The target is a RusA family crossover junction endodeoxyribonuclease from Acidaminococcus: MIEFCVFGKPSGKARPRFRLSGHAYNEKKTKTYEQQVGVEFIQAGGKLMPKGIPVGVEVTAYFQVPKSYTKRRKALCRENLELPLKTPDGDNILKIVCDALNGLAWKDDTQVAEMTVRKRYSKAEAFVRVRIWEVKP

The starting binder is a nanobody, numbered sequentially along its chain: QVQLQESGGGLVQAGGSLRLSCAASGTISNILMNGWYRQAPGKERELVAGITLSGSTDYADSVKSRFTISRDNAKNTVYLQMNSLKPEDTAVYYCAALVAGQSDTWYWGQGTQVTVSS

The two are predicted to dock like this:
């Protein structure tokens, strides 16, 4: 099992193309984040799962508790009694991480047999935690 | 369990420098990242700097370019180099570690006082 963290606000895979502007900017930001995920995986000692090996992936996105919340509400967030209901969506978070790891952690996305994504508030700063393992029936 | 021990705090004049140290002991092989936090009187604890297992860093805007976080894995020690100190940097500084497990757990040191006089 390989575990690693990526600092910063959780990112999601870019939405469809017909926004007024910023399409090239969104694509660049997506590629930069995917590169960061890949670097953290390699630095954690991550290795390619060979073709035919079923892989499990768990992604926990820890969001920053908004500074404007009351002291009581901040406490609820930090204890995971209130969960983040904000963008990016969980599926987009999972997609950007899996796209970043494709060809690094596994040969093809079809190897990913188990997937979990969670959105939580951080007790501290925003970050994303990733776990990758071999699924053994 | 992880135990964290801060040192290096003290009194310094504005414009000066300090280096904080955080020695980690116990079950340290599961640390995913380290951080420095600070709390001034009457204020909430805030992030100062963080460092991942890979060595990637993040800083609060108020300390960028003045503070540097680093880690010596051989000594299991995390450092915060604080340069160009300002009175606004006066706080108790806490070392923190995020430890992997069935649930991710934050461990905290006891804190070290940093006082910057004008």

All structures and binding effects described here are computed, not measured.

The site centres on target strands carrying Cys5, Phe7 and Phe127, edged by Glu3 and Arg129. The binder covers these with Leu32 and Met33 of CDR1, Thr52 and Asp58 of CDR2, and Leu98 and Trp106 of CDR3. Its Thr52, Ser54 and Ser56 hydrogen-bond to Glu40 on a target helix, its framework meets the target loop around Glu125, and its Asp104 forms salt bridges with target Arg129 and Arg131.

Round 1 makes the swaps L32N in CDR1 and S54E in CDR2, which are expected to hurt badly. In the starting design, Leu32 lies against target Glu3, Cys5 and Arg129, while Ser54 bonds to target Glu40. The variant has no reliable modelled placement. Repulsion between the new glutamate and Glu40 is plausible, but neither swap is isolated.

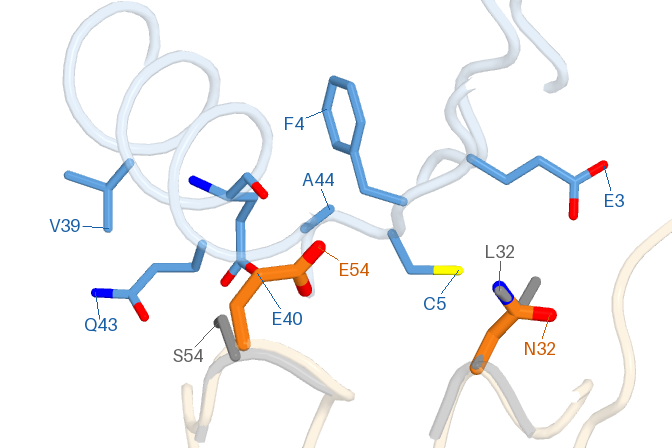
S54E and L32N overlaid on the earlier pose near target Glu3, Cys5 and Glu40, with old side chains gray, new ones orange and target residues blue. These views use one predicted model apiece and draw its polar contacts as dashes; the description keeps to bonds found in a majority of the models.

Round 2 combines L32F with I51F and S56D in CDR2, and a large loss of binding is predicted. The complex cannot be modelled with confidence. Binder Ile51 only grazes target Phe7, so the extra aromatic bulk has little obvious use there, and S56D turns a hydrogen-bond partner of target Glu40 into a like charge.

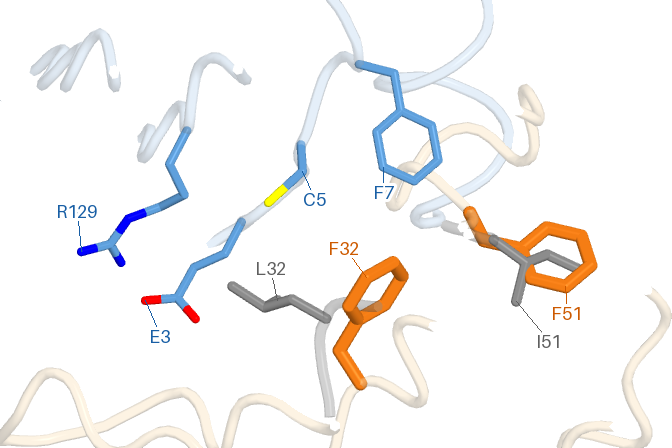
L32F and I51F on the earlier pose, with target Glu3, Cys5, Phe7 and Arg129.

In round 3, G50Q in CDR2 joins Q102M and D104M in CDR3, a set expected to hurt severely. Binder Gly50 and Gln102 make only marginal contact, but Asp104 has its salt bridges and a hydrogen bond to target Tyr62. Methionine cannot replace that charge, a possible reason why no dependable pose emerges.

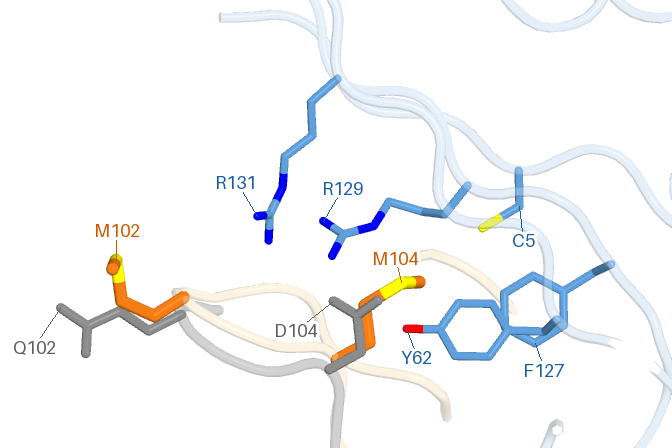
D104M and Q102M on the earlier pose, with target Tyr62, Arg129 and Arg131.

Round 4 pairs G50F in CDR2 with S103G in CDR3. This is expected to help, and the variant becomes the current lead. Binder Phe50 rests against target Phe7, which glycine hardly reaches. Binder Gly103 makes a backbone hydrogen bond to target Arg129, where serine has no steady contact. Aromatic packing and a more pliable loop could both contribute, despite the loss of a salt bridge from framework Glu44 to target Arg78.

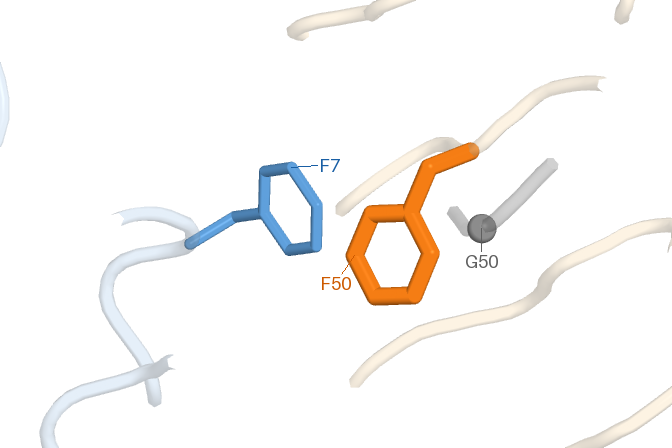
G50F beside target Phe7.

Round 5 tries L53I in CDR2 and D104Y in CDR3, at a heavy predicted cost. In the current lead, Leu53 touches target Ala44, and Asp104 now sits against target Tyr62, bonds to Asn80 and pairs with Lys123. Tyrosine removes the charge and adds bulk, though the variant's placement is too uncertain to confirm a cause.

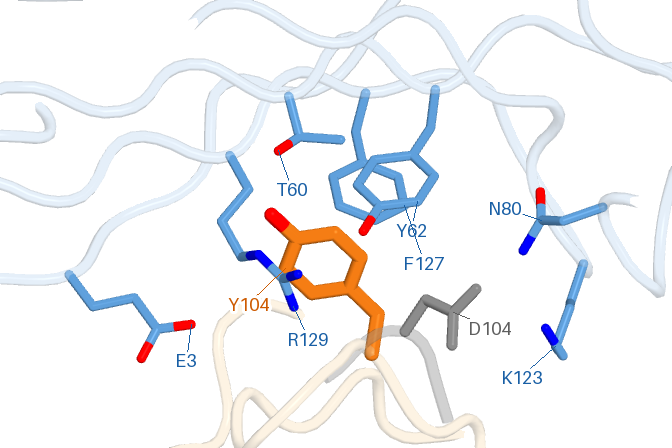
D104Y on the earlier pose, with target Tyr62, Asn80 and Lys123.

The CDR3 swaps of round 6, L98E, A100H and G103W, are expected to hurt greatly. No convincing complex forms in the model. Binder Leu98 normally covers target Phe127, a poor neighbour for a carboxylate. Histidine enlarges a residue that only brushes target Glu3, and tryptophan may disturb the backbone bond to target Arg129.

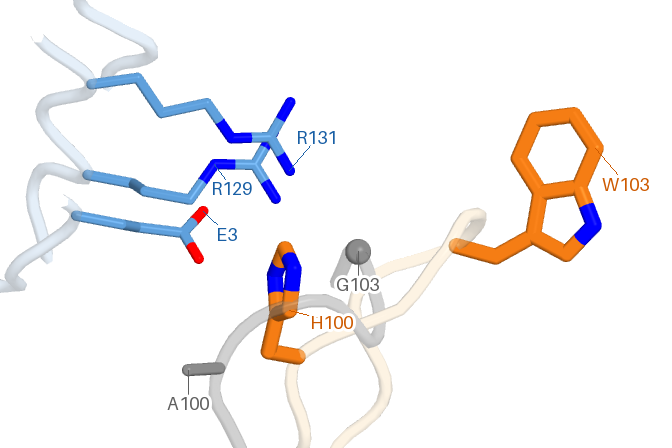
G103W and A100H with target Glu3, Arg129 and Arg131.

Round 7 brings L53I, S56L and L98G, and predicted binding falls sharply. Glycine deletes the side chain lying on target Phe127, which could leave a cavity. The CDR2 swaps alter residues near target Ala44 and Glu40, but without a trustworthy pose their share is unknown.

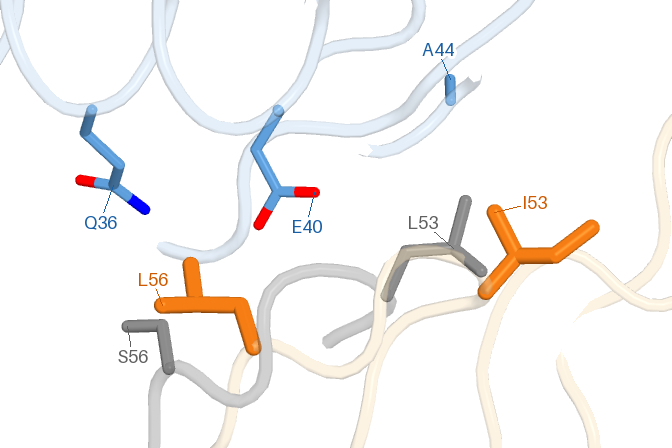
L53I and S56L with target Gln36, Glu40 and Ala44.

Round 8 makes T52S, S54I and L98I, together expected to hurt a great deal. Binder Ile98 still meets target Phe127, and Ile54 still lies along target Val39, Glu40 and Gln43. However, binder positions 52 and 54 lose their hydrogen bonds to Glu40, including the backbone bond, and Asp104 loses its salt bridge to target Lys123. A branched side chain may hold CDR2 too far from the helix.

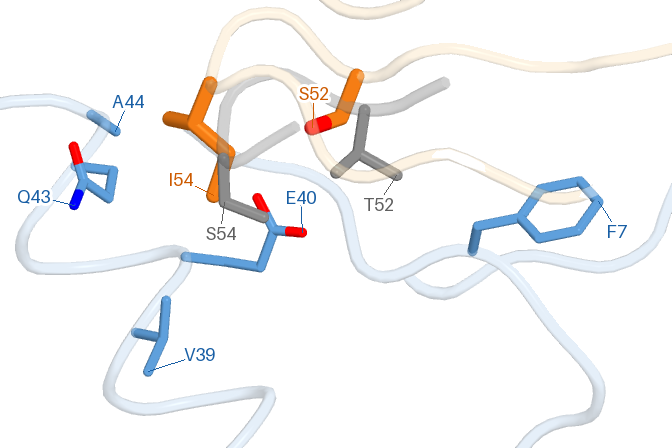
S54I and T52S with target Val39, Glu40 and Gln43.

With L32E in CDR1 and W106Q in CDR3, round 9 is predicted to bind far more weakly. The first puts an acid beside target Glu3, and the second removes the broad ring covering target Ala124 and Phe127. Either could explain why the binder finds no clear position.

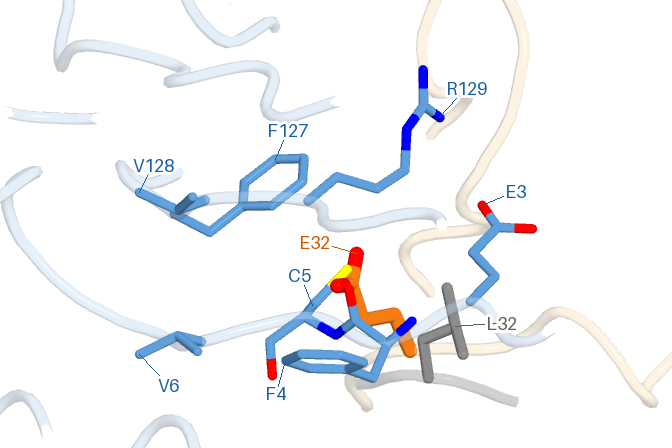
L32E on the earlier pose, with target Glu3, Cys5 and Arg129.

Round 10 changes CDR2 through F50Y, L53Y and S56T, and is expected to hurt. The tyrosines keep the contacts with target Phe7 and Ala44, and binder Thr56 gains a hydrogen bond to target Glu40. The cost may lie in CDR1, where Leu32 leaves target Glu3 and Met33 leaves target Cys5 and Phe127. Good local contacts can hide losses elsewhere.

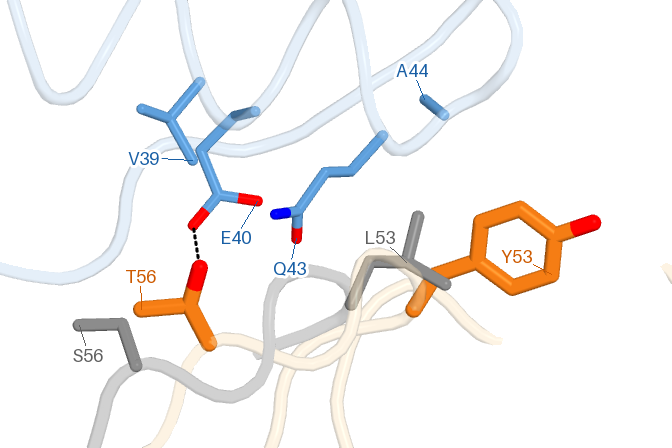
L53Y and S56T with target Glu40, Gln43 and Ala44.

Round 11 introduces L32V, G103N and D104Y, and the expected harm is large. The binder shifts on the target. Its Tyr104 lies across target Glu3, Cys5, Phe127 and Arg129, away from the aspartate's site by Lys123, while its Val32 moves to target Phe7. The bonds from binder position 103 to target Arg129 and from Thr52 to target Glu40 disappear, and the new packing apparently does not compensate.

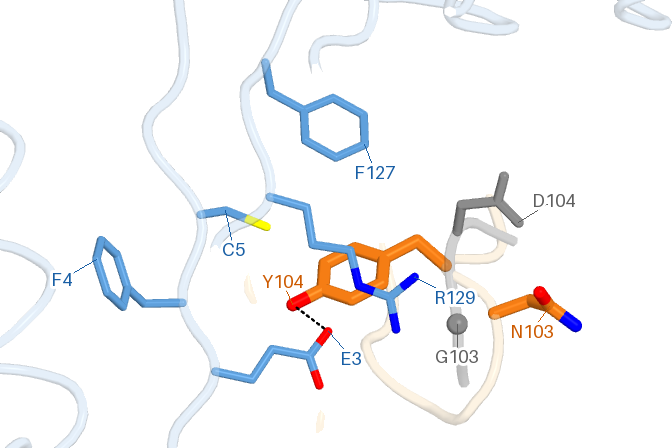
D104Y and G103N with target Glu3, Cys5, Phe127 and Arg129, the old binder overlaid on the new pose.

In round 12, L32Q and W106R are expected to hurt markedly. Both replace nonpolar surface with polar groups, at target Glu3 and Cys5 and at target Ala124 and Phe127 respectively. Arginine also brings positive charge near target Lys123. These remain inferences, since the pose is unresolved.

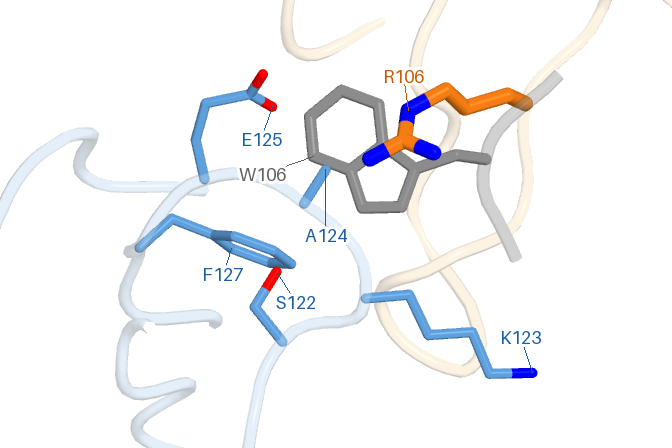
W106R with target Ser122 through Glu125 and Phe127.

Round 13 tests M33F, T52H and D58W, with a steep predicted drop in binding. Binder Met33 fits among target Cys5, Phe7 and Phe127, while binder Thr52 bonds to target Glu40 and binder Asp58 borders Phe7. Each becomes a larger, rigid ring, so crowding may be why the model cannot settle on a complex.

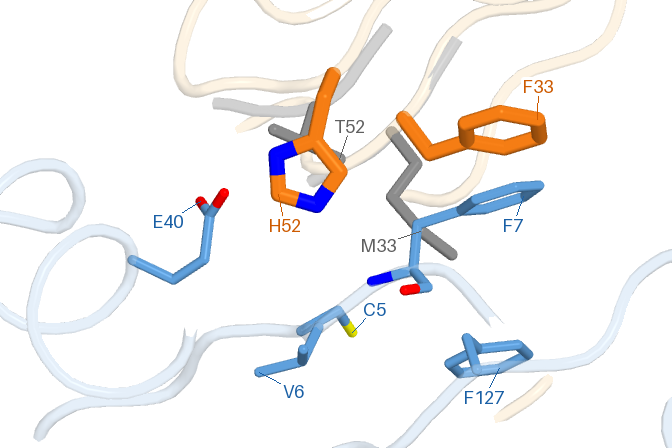
M33F and T52H with target Cys5, Phe7, Glu40 and Phe127.

Round 14 applies L32N, F50S and L53Q, which are expected to hurt. Binder Asn32 still reaches the target strand, at Cys5 and Phe7, but Ser50 loses the ring contact with Phe7, and Gln53 trades target Ala44 for a glancing touch on Gln43. Binder Ser54 also loses its backbone bond to target Glu40. Together these polar side chains seem to cover the site less well.

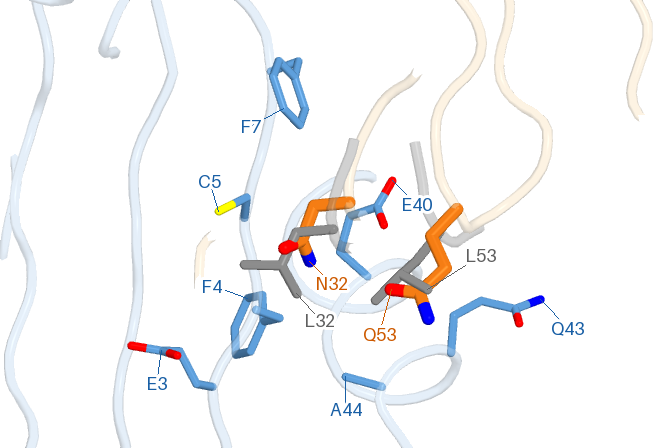
L32N and L53Q with target Cys5, Phe7, Gln43 and Ala44.

Round 15 makes M33L, S54A and L98I. They are expected to help, and all three enter the current lead. Binder Leu33 and Ile98 both retain contact with target Phe127. Binder Ala54 gives up the serine hydroxyl but keeps its helix packing and backbone bond to target Glu40, suggesting that small size matters more than the hydroxyl. Binder Leu32 also gains target Phe4, and Leu53 gains target Gln43, consistent with a closer overall fit.

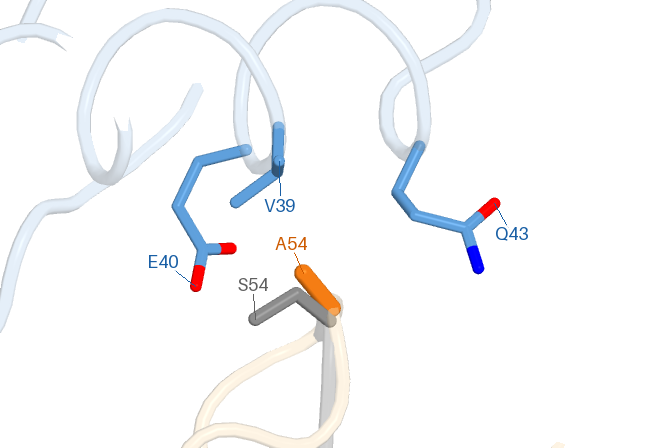
S54A with target Val39, Glu40 and Gln43.

Round 16 combines D58K, D104N and W106R, and is expected to hurt badly. In the current lead, these positions touch target Phe7, Tyr62, and the Lys123 to Glu125 loop with Phe127, respectively. No credible pose remains. Losing the tryptophan ring may matter, as may the added positive charge near target Lys123 and Arg129.

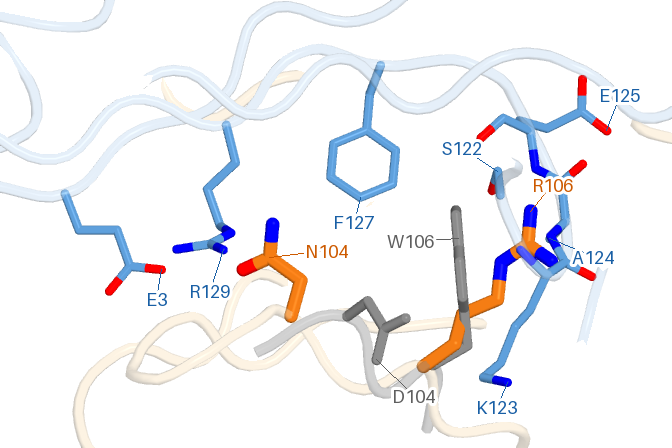
D104N and W106R on the earlier pose, with target Lys123, Phe127 and Arg129.

In round 17, T52S, S56I and Q102S are expected to help and are carried into the current lead. Binder Ser52 keeps the bond to target Glu40, while Ile56 reaches target Gln36 in place of a serine that only skims Glu40. Binder Ser102, unlike glutamine, bonds to target Arg129, as does the backbone of binder Val99. Since T52S and L98I now both appear in improved designs, S54I is the likeliest problem in round 8.

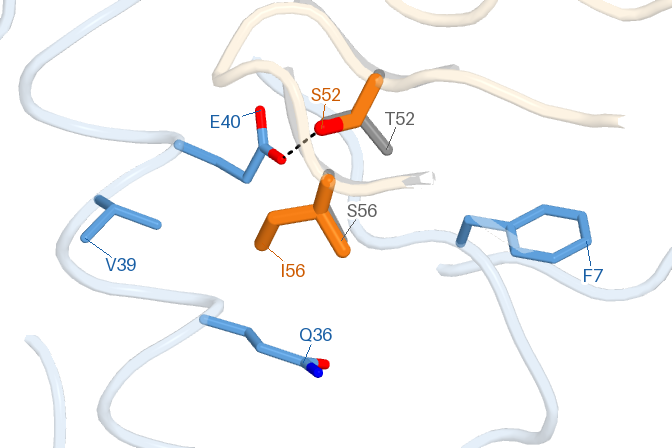
S56I and T52S with target Phe7, Gln36, Val39 and Glu40.

Round 18 puts S102K and G103A into CDR3, and binding is predicted to suffer. Binder Lys102 has no lasting contact, and Ala103 merely leans on target Arg129. The hydrogen bonds to that arginine from binder positions 99, 102 and 103 all vanish, as does the salt bridge from Asp104 to target Lys123. Charge repulsion or a stiffer loop could be responsible.

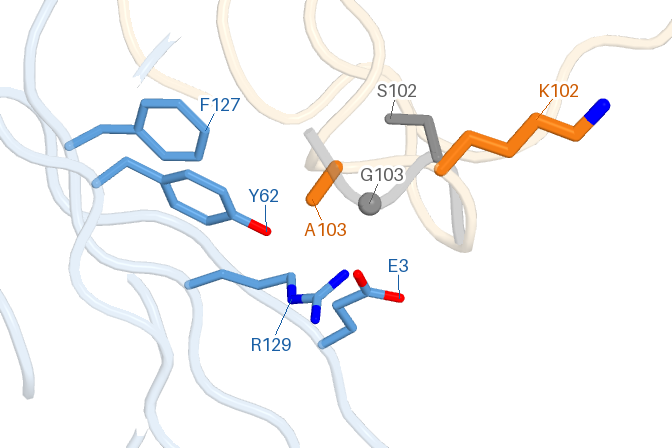
G103A and S102K with target Glu3, Tyr62, Phe127 and Arg129.

The best design comes from round 17, carries M33L, G50F, T52S, S54A, S56I, L98I, Q102S and S103G, and is predicted to bind far better than the start: QVQLQESGGGLVQAGGSLRLSCAASGTISNILLNGWYRQAPGKERELVAFISLAGITDYADSVKSRFTISRDNAKNTVYLQMNSLKPEDTAVYYCAAIVAGSGDTWYWGQGTQVTVSS

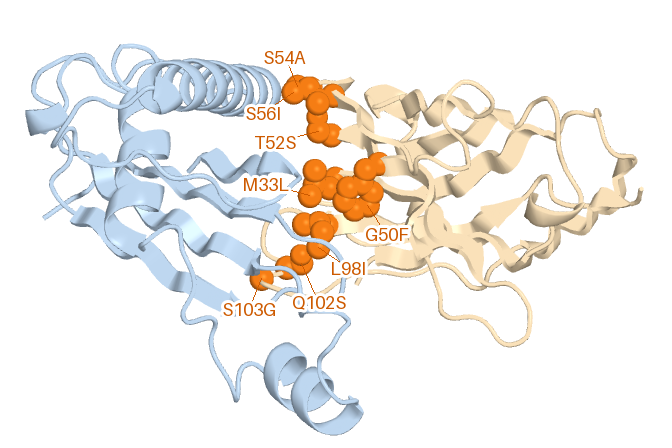
The final complex, with the target pale blue, the binder pale orange and side chains that differ from the start as orange spheres.

The predictions favor nonpolar cover over target Cys5, Phe7 and Phe127, supplied by binder Leu32, Leu33, Phe50 and Ile98, with Trp106 extending onto the neighbouring target loop. Along the target helix, they favor a small hydroxyl at binder position 52 for Glu40, a small residue at 54 that preserves the backbone bond, and aliphatic side chains at 53 and 56. In CDR3, they favor Ser102 and Gly103 for bonding to target Arg129, and Asp104 beside target Lys123. They disfavor acids facing target Glu3 or Glu40, added positive charge in CDR3, polar replacements over the nonpolar patch, and large rings at binder positions 33, 52 and 104. Every swap comes in a group, so each preference is an inference from combinations.